# Interface mutations in a minibinder against a bacterial DUF5675 domain-containing protein

Target, a bacterial DUF5675 domain-containing protein: MELRLLRKTGTDASTVGELYVDGQFQCYTLEPVVRPLKIQGRTAIPAGRYQVIVNFSQRFQRDLPLLLDVPDFDGIRIHTGNTAKDTEGCILVGQSKAENYIGASRAAFAELFPKLQAALAAGQAVHIDIVAA

Starting design, a 65-residue minibinder: QSFDEMLVLLAYLRRNRNPPPRAFRLFQRFVARNVGFVAPPGFRLSDLEDDDFDYLDELLRRARQ

The two are predicted to dock like this:
Amino acid sequence: MELRLLRKTGTDASTVGELYVDGQFQCYTLEPVVRPLKIQGRTAIPAGRYQVIVNFSQRFQRDLPLLLDVPDFDGIRIHTGNTAKDTEGCILVGQSKAENYIGASRAAFAELFPKLQAALAAGQAVHIDIVAA
Amino acid sequence: QSFDEMLVLLAYLRRNRNPPPRAFRLFQRFVARNVGFVAPPGFRLSDLEDDDFDYLDELLRRARQ
Repeated sequence: MELRLLRKTGTDASTVGELYVDGQFQCYTLEPVVRPLKIQGRTAIPAGRYQVIVNFSQRFQRDLPLLLDVPDFDGIRIHTGNTAKDTEGCILVGQSKAENYIGASRAAFAELFPKLQAALAAGQAVHIDIVAA
Repeated sequence: QSFDEMLVLLAYLRRNRNPPPRAFRLFQRFVARNVGFVAPPGFRLSDLEDDDFDYLDELLRRARQ
């Protein structure tokens, strides 16, 4: 399974993008601001290709997607949220968007997460390719 | 259509899960055009969450000024 995150709109507050699953539009995304150097809690992860697994999150007390081997970041997950205040590098998902905001985040995650679980349960590797548009 | 009318409509939509279909579509078009709140085709009123209603209320009040 191939996820592609296209970073579309960067402001001084956040980065809004689009997530595709196997070439088909899935939802909108929100990340922190993309910066050339990491500012702790305020910087999007480096563009690139990451393996995605599902395991238990102690912080959220549930299974969530996890991106592996993210340079200089630990615990980068895909989860629910609406604005940059809800992330320190994690990828937020939503069905709607506005400037520095994504909405219907729980609904967007509920549609995405079973697809990731099904692919992994079928023995497929899951990867996310994060690119600037 | 005015921002004050849309704030009244937003409060109505928050409390009524099955409004006349034209009411939600009017709201959607207004917020897309006037405040940039955009959703894909097939987005339904039931997809809006409490955080979205809070955000839309604040967004409309701010844009009214």

The site centres on target strand residues between Gln95 and Gly103, the loop residue Ala104, and a helical segment comprising Ser105, Arg106 and Ala107. All structures and effects described here are computed predictions, not measurements.

In the starting design, binder loop residues Phe37, Val38, Ala39 and Phe43 lie along the target strands. Binder Glu49, also in a loop, meets the target helix, while Asp51, Asp52 and Tyr55 of binder helix 3 gather around target Tyr101. Each round mutates the running best and is compared with it.

## 1. p.Pro40Trp

The change is p.Pro40Trp, and the predicted effect is a tighter hold on the target. Binder Pro40, in a loop, only grazes target Tyr28 and Gln95. Tryptophan rests against target Phe25 and Gln95 and forms a backbone-to-backbone hydrogen bond with Gln95. Proline lacks an amide hydrogen, so the gain may come from a new backbone donor, a larger packing surface, or both.

Elsewhere, binder Asp47 gains contact with target Ala107, and binder Glu49 loses its hydrogen bond to that residue's backbone. The mutation is carried forward.

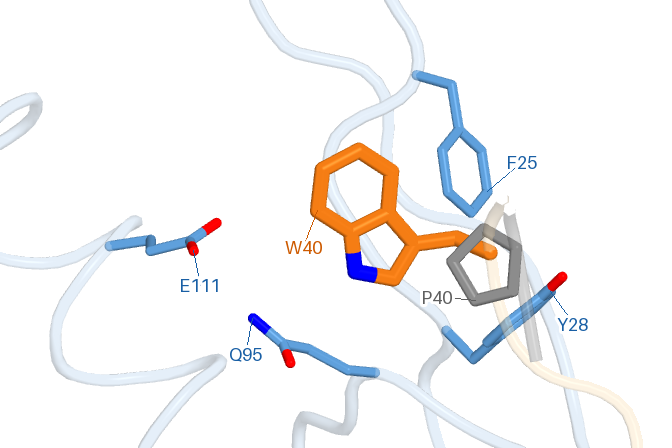
Close-up of p.Pro40Trp, with the old side chain in gray, the new one in orange, and target Phe25, Tyr28, Gln95 and Glu111 in blue. Each close-up shows one of several predicted models, with close polar atoms joined by dashes; some don't hold up in repeat predictions, and the text doesn't count them.

## 2. p.Phe37Ala and p.Glu49Gln

The model says that p.Phe37Ala with p.Glu49Gln greatly weakens the interface. In the running best, binder Phe37 covers target Ser96, Ala98 and Tyr101, while binder Glu49 hydrogen-bonds to the backbone of target Ser105 and Arg106. The variant cannot be placed reliably and is dropped. It loses both an aromatic ring and a negative charge, and this round cannot separate their effects.

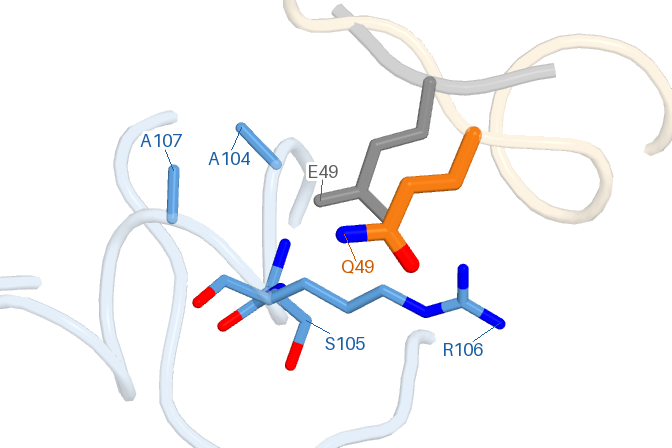
The p.Glu49Gln mutation beside target Ala104, Ser105, Arg106 and Ala107.

## 3. p.Glu49Trp

Carrying p.Glu49Trp, the modelled complex appears far less stable than the running best. Binder Glu49 lies against target Arg106, and its carboxylate suits the backbone amides typically exposed at the start of a helix. A bulky indole cannot accept hydrogen bonds in the same way, which may be why no dependable binding mode emerges. Glu49 stays.

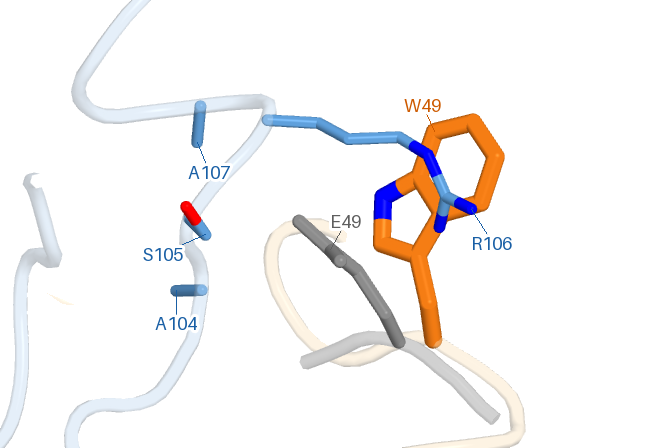
The p.Glu49Trp mutation with target residues Ala104 to Ala107.

## 4. p.Glu49Gln

On its own, p.Glu49Gln is expected to weaken the complex. Like glutamate, binder Gln49 hydrogen-bonds to the backbone of target Ser105 and Arg106 and rests against Arg106. With those contacts preserved, the likely cost is the missing negative charge beside an arginine and the positive end of a helix.

The loss is smaller than in round 2, suggesting that p.Phe37Ala adds to the damage there. The running best is unchanged.

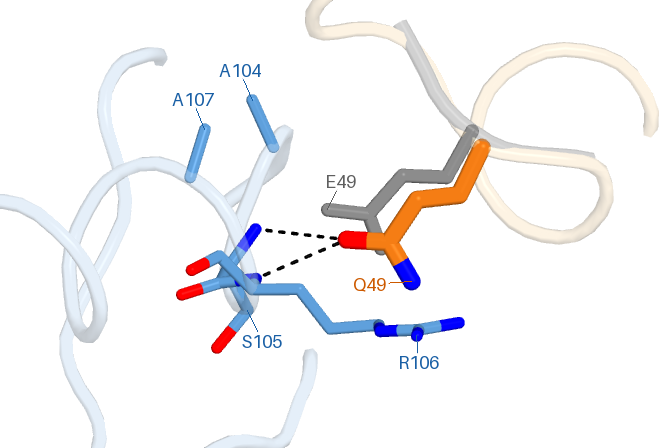
The single p.Glu49Gln mutation near target Ser105, Arg106 and Ala107.

## 5. p.Asp47Asn

With p.Asp47Asn, the binder's predicted hold is neither tighter nor looser. Both side chains at this loop position contact target Ala107, and asparagine adds a hydrogen bond to target Gln95. An extra polar contact need not help, since it must compete with hydrogen bonds to water. The binder keeps Asp47.

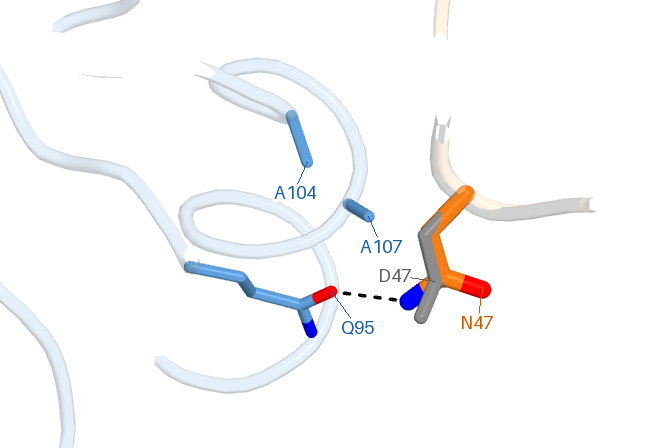
The p.Asp47Asn mutation with target Gln95, Ala104 and Ala107.

## 6. p.Tyr55His

According to the model, p.Tyr55His strengthens the interface. Tyr55, in binder helix 3, lies against target Ala98 and Tyr101, whereas the smaller histidine ring touches only Tyr101. The contacts do not explain the improvement. His55 joins Trp40 in the running best.

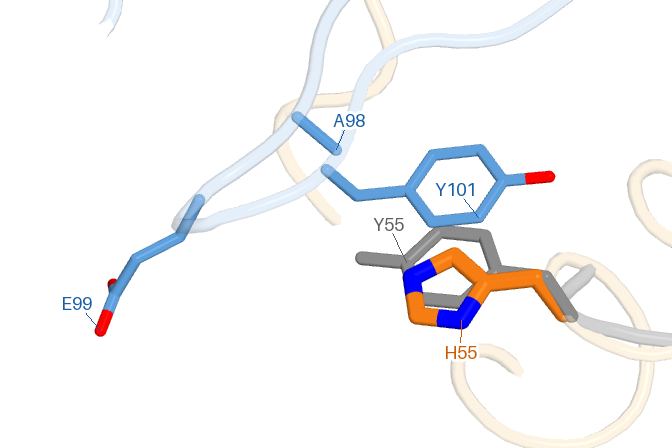
The p.Tyr55His mutation beside target Ala98, Glu99 and Tyr101.

## 7. p.Asp51Tyr and p.Asp52Val

With both p.Asp51Tyr and p.Asp52Val, the computed complex appears much less stable than the running best. Both aspartates, in binder helix 3, hydrogen-bond through their backbones to target Tyr101. Binder Asp52 also sits against target Gly103 and uses its side chain to bond to Tyr101 and the Ala104 backbone.

The variant has no trustworthy placement and is set aside. Losing the Asp52 side-chain bonds is a plausible cause, although neither mutation is isolated.

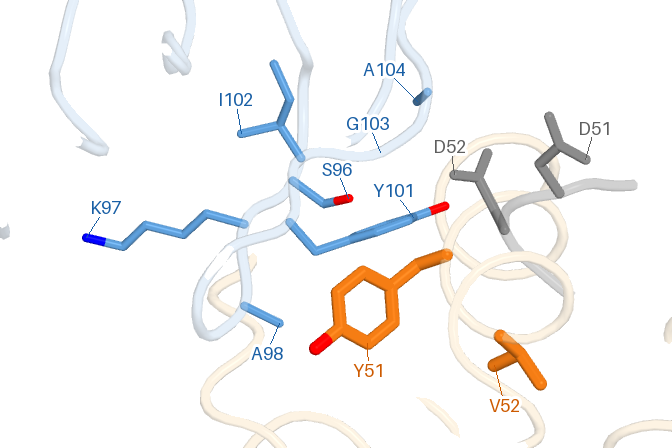
The p.Asp51Tyr and p.Asp52Val variant laid onto the earlier design's pose, with target residues including Tyr101, Gly103 and Ala104.

## 8. p.Phe37His

The mutation p.Phe37His is expected to weaken the complex severely. In the running best, binder Phe37 leans on target Ser96 and Ala98; with histidine, the binder's position becomes uncertain. Imidazole is smaller and more polar than a phenyl ring, so this patch probably needs a broad nonpolar face as well as a flat one. Phe37 is retained.

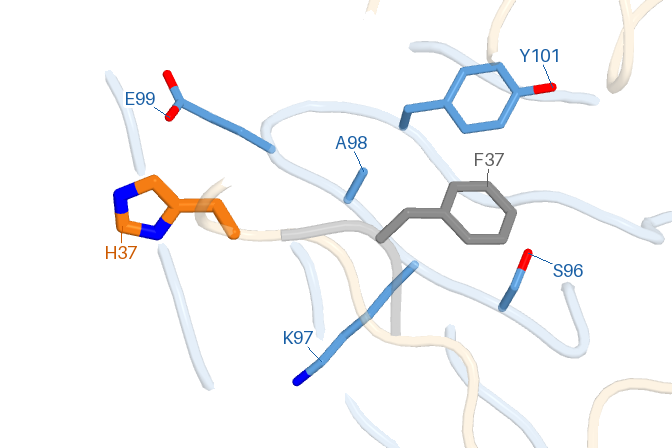
The p.Phe37His variant superposed on the earlier design's pose, near target Ser96, Ala98 and Tyr101.

## 9. p.Asp52Pro

The change is p.Asp52Pro, and the predicted hold on the target is far looser. Proline has no polar side chain to reproduce the bonds from binder Asp52 to target Tyr101 and Ala104, and it may also distort helix 3. These reasons remain inferences, because the model finds no convincing arrangement of the two chains. The mutation is not kept.

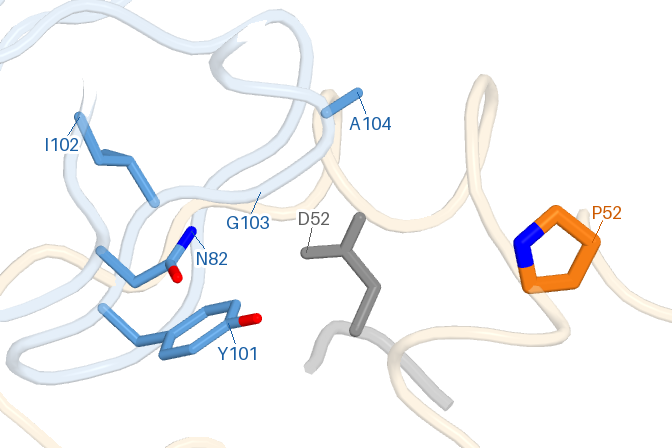
The p.Asp52Pro variant overlaid on the earlier design's pose, with target Asn82 and Tyr101 to Ala104.

## 10. p.Asp52Leu

The model indicates that p.Asp52Leu sharply weakens the interface. Again, the variant's contacts cannot be assigned with confidence. Leucine is comfortable in helices and branches at the same carbon as aspartate, but its side chain cannot hydrogen-bond to target Tyr101 or Ala104. The missing carboxylate therefore seems a better shared explanation than helix distortion. The binder keeps Asp52.

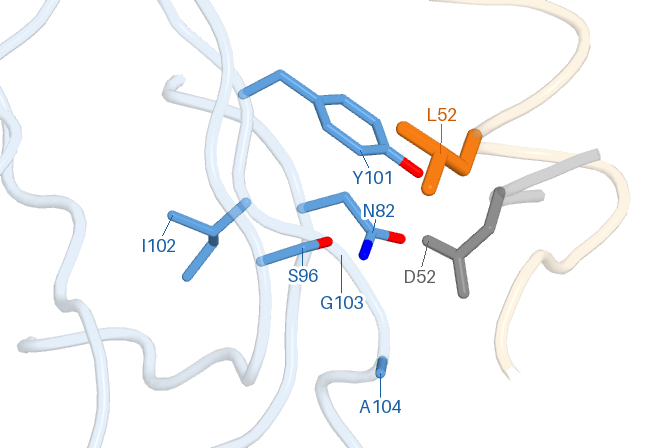
The p.Asp52Leu mutation among target Asn82, Ser96, Tyr101, Gly103 and Ala104.

## 11. p.Ala39Leu

Carrying p.Ala39Leu, the predicted complex appears less stable than the running best. Binder Ala39 sits against target Ser96, whereas leucine only brushes Gln95 and Ser96. Binder Phe43 also loses its contact with Ser96. The larger side chain may keep this loop from settling against the target strand, and Ala39 is retained.

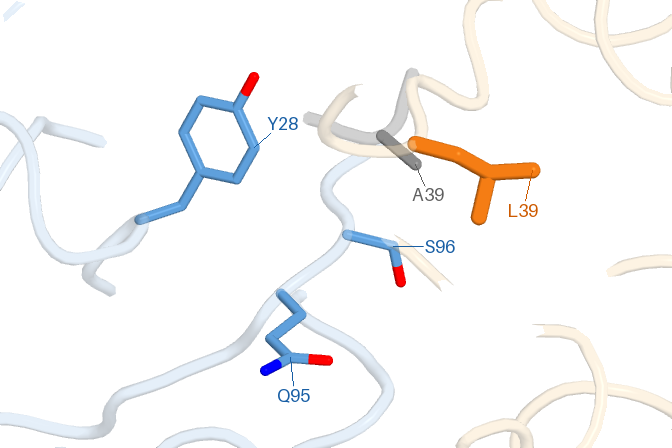
The p.Ala39Leu mutation with target Tyr28, Gln95 and Ser96.

## 12. p.Val38Thr

The mutation p.Val38Thr is expected to leave the strength of the complex about the same. Both residues rest against target Lys97 and share a main-chain hydrogen bond with it. Threonine has nearly the same branched shape as valine, which probably preserves this pairing despite the added hydroxyl. The running best keeps Val38.

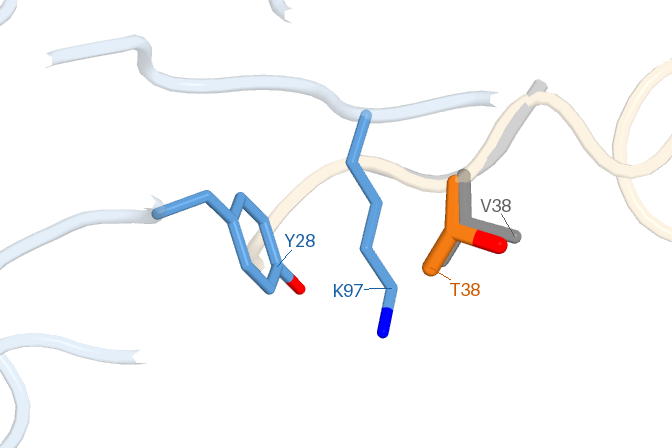
The p.Val38Thr mutation beside target Tyr28 and Lys97.

## 13. p.Asp52Tyr and p.His55Phe

The changes are p.Asp52Tyr and p.His55Phe, and the computed hold is much looser. Binder Asp52 and His55 both engage target Tyr101 in the running best, but the variant yields no reliable geometry. Putting a large ring in place of the carboxylate beside target Gly103 fits the earlier losses at position 52, though p.His55Phe may contribute. Neither is carried forward.

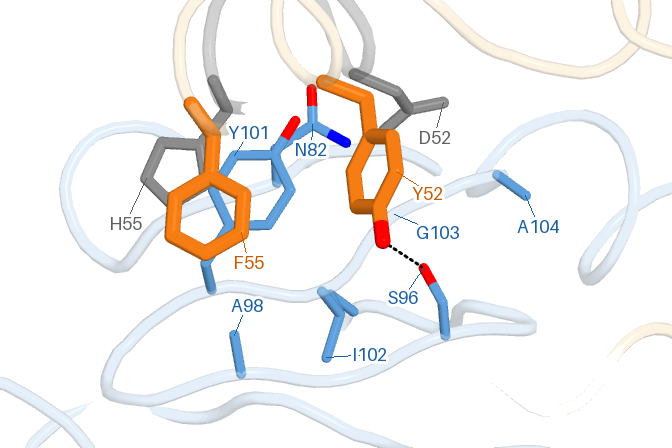
The p.Asp52Tyr and p.His55Phe mutations near target Ala98, Tyr101, Gly103 and Ala104.

## 14. p.Phe43Val

The model says that p.Phe43Val strengthens the interface. Binder Phe43 reaches from its loop to target Gln95, Ser96 and Ala104, while valine retains only the Gln95 contact. A smaller residue might let the surrounding loop sit more comfortably, but the contacts alone do not account for the gain. Val43 enters the running best alongside Trp40 and His55.

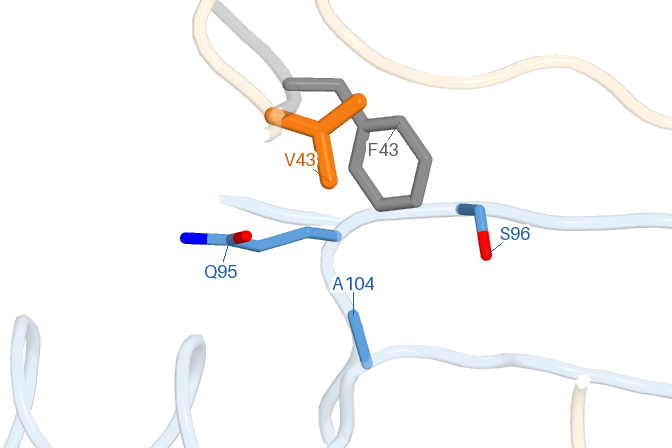
The p.Phe43Val mutation with target Gln95, Ser96 and Ala104.

## 15. p.Glu49Val

With p.Glu49Val, the modelled complex looks far less stable than the running best. At this stage binder Glu49 forms a salt bridge with target Arg106, in addition to its hydrogen bonds to the Ser105 and Arg106 backbone. A short, nonpolar side chain can supply neither interaction, which probably explains why the variant has no well-defined position on the target. Glu49 stays.

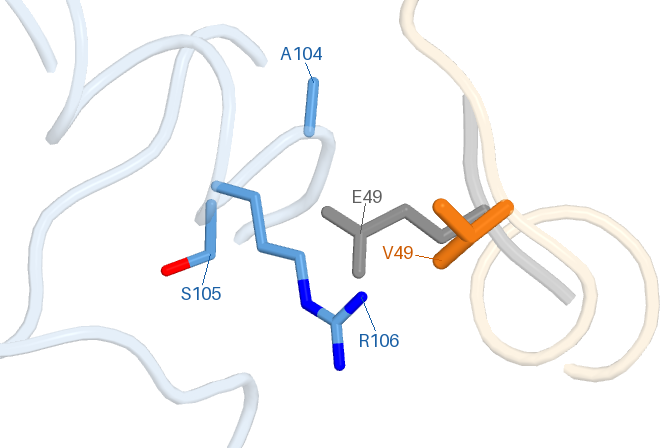
The p.Glu49Val mutation beside target Ala104, Ser105 and Arg106.

## 16. p.Phe37Trp and p.Trp40Ser

Together, p.Phe37Trp and p.Trp40Ser are expected to strengthen the complex. Binder Phe37 contacts target Ser96, Ala98 and Tyr101, whereas Trp37 contacts only Ser96. Binder Ser40 gives up tryptophan's packing against target Phe25 and Gln95, but keeps the main-chain bond to Gln95 and adds a hydroxyl bond to that residue's backbone. Binder Ala39 loses contact with target Ser96.

Both mutations are carried forward, and neither can be credited alone. The result does suggest that backbone pairing matters more than bulk at position 40.

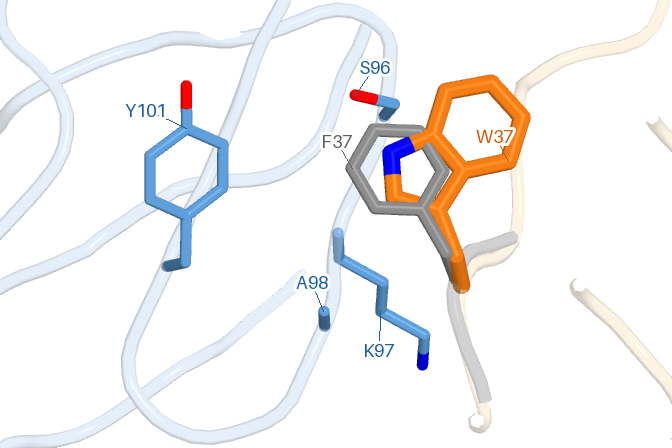
The p.Phe37Trp mutation with target Ser96, Lys97, Ala98 and Tyr101.

## 17. p.Asp52Leu

The change is p.Asp52Leu, now in the updated running best, and the predicted hold is far looser. Binder Leu52 keeps the backbone bond to target Tyr101 and leans on that residue, but loses the side-chain bonds to Tyr101 and Ala104 and the contact with Gly103.

The disturbance spreads: binder Asp51 loses its bond to target Tyr101, and binder Glu49 no longer rests on target Arg106 or bonds to its backbone. New contacts from binder Trp37, Ser40 and Glu49 to target Ala98, Gln95 and Asn82, respectively, do not compensate. Asp52 is retained.

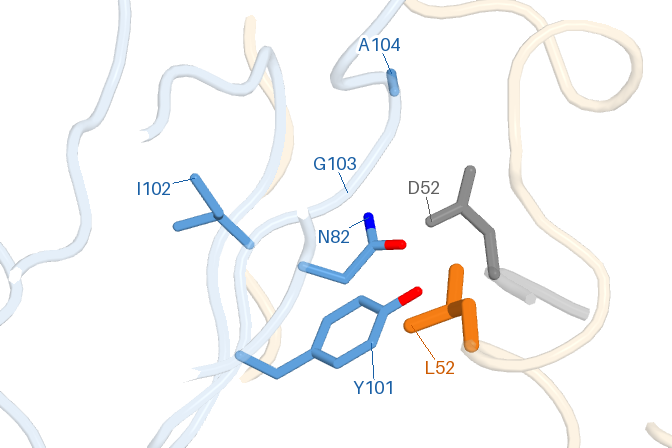
The p.Asp52Leu mutation with target Asn82 and Tyr101 to Ala104.

## 18. p.Glu49Pro

According to the model, p.Glu49Pro greatly weakens the interface. Binder Pro49 lies against target Ala104, without glutamate's bonds to the helix backbone or its salt bridge to Arg106. Binder Asp47 also parts from target Ala107.

Binder Trp37 and Ser40 gain packing against target Ala98 and Gln95, respectively, and binder Asp52 gains a hydrogen bond to target Ser96. These apparently cannot replace the attachment to the helix, and the mutation is dropped.

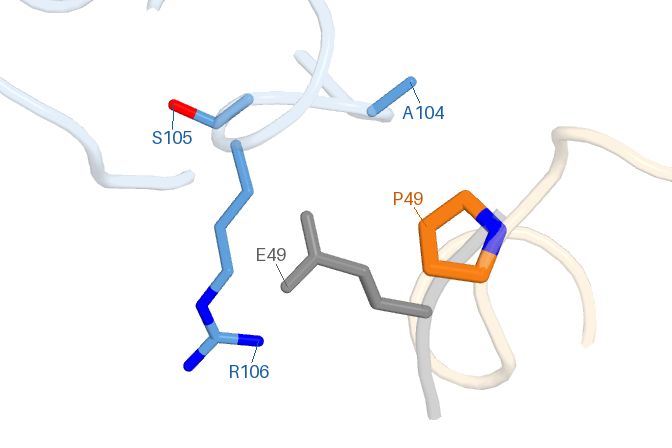
The p.Glu49Pro mutation near target Ala104, Ser105 and Arg106.

## The resulting design and what the predictions favor

The overall best comes from round 16 and is predicted to bind far better than the start, with a confidently modelled interface. Its net mutations are p.Phe37Trp, p.Pro40Ser, p.Phe43Val and p.Tyr55His.

Final design: QSFDEMLVLLAYLRRNRNPPPRAFRLFQRFVARNVGWVASPGVRLSDLEDDDFDHLDELLRRARQ

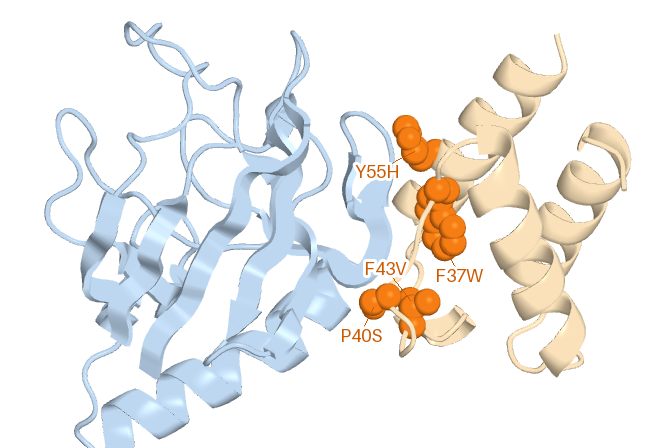
The whole final complex, with the target in pale blue, the binder in pale orange, and side chains that differ from the start as orange spheres.

The predictions favor two acidic anchors on the binder. Glu49 engages the backbone of the target helix and the charge of Arg106, and even glutamine falls short there. Asp52 links target Tyr101 to the Ala104 backbone, and every variant replacing it fares far worse.

Along the target strands, the predictions favor a large, mostly nonpolar aromatic residue at binder position 37, with backbone pairing from positions 38 and 40 to target Lys97 and Gln95. Valine or threonine serves at 38, and both tryptophan and serine appear at 40 in improved designs. Smaller side chains are preferred in three other places: alanine over leucine at 39, valine over phenylalanine at 43, and histidine over tyrosine at 55. Position 47 accepts aspartate or asparagine.

On this computed evidence, a binder should avoid losing either anchoring carboxylate, placing a small or polar residue at 37, adding bulk at 39, or blocking the backbone amide at 40 with proline.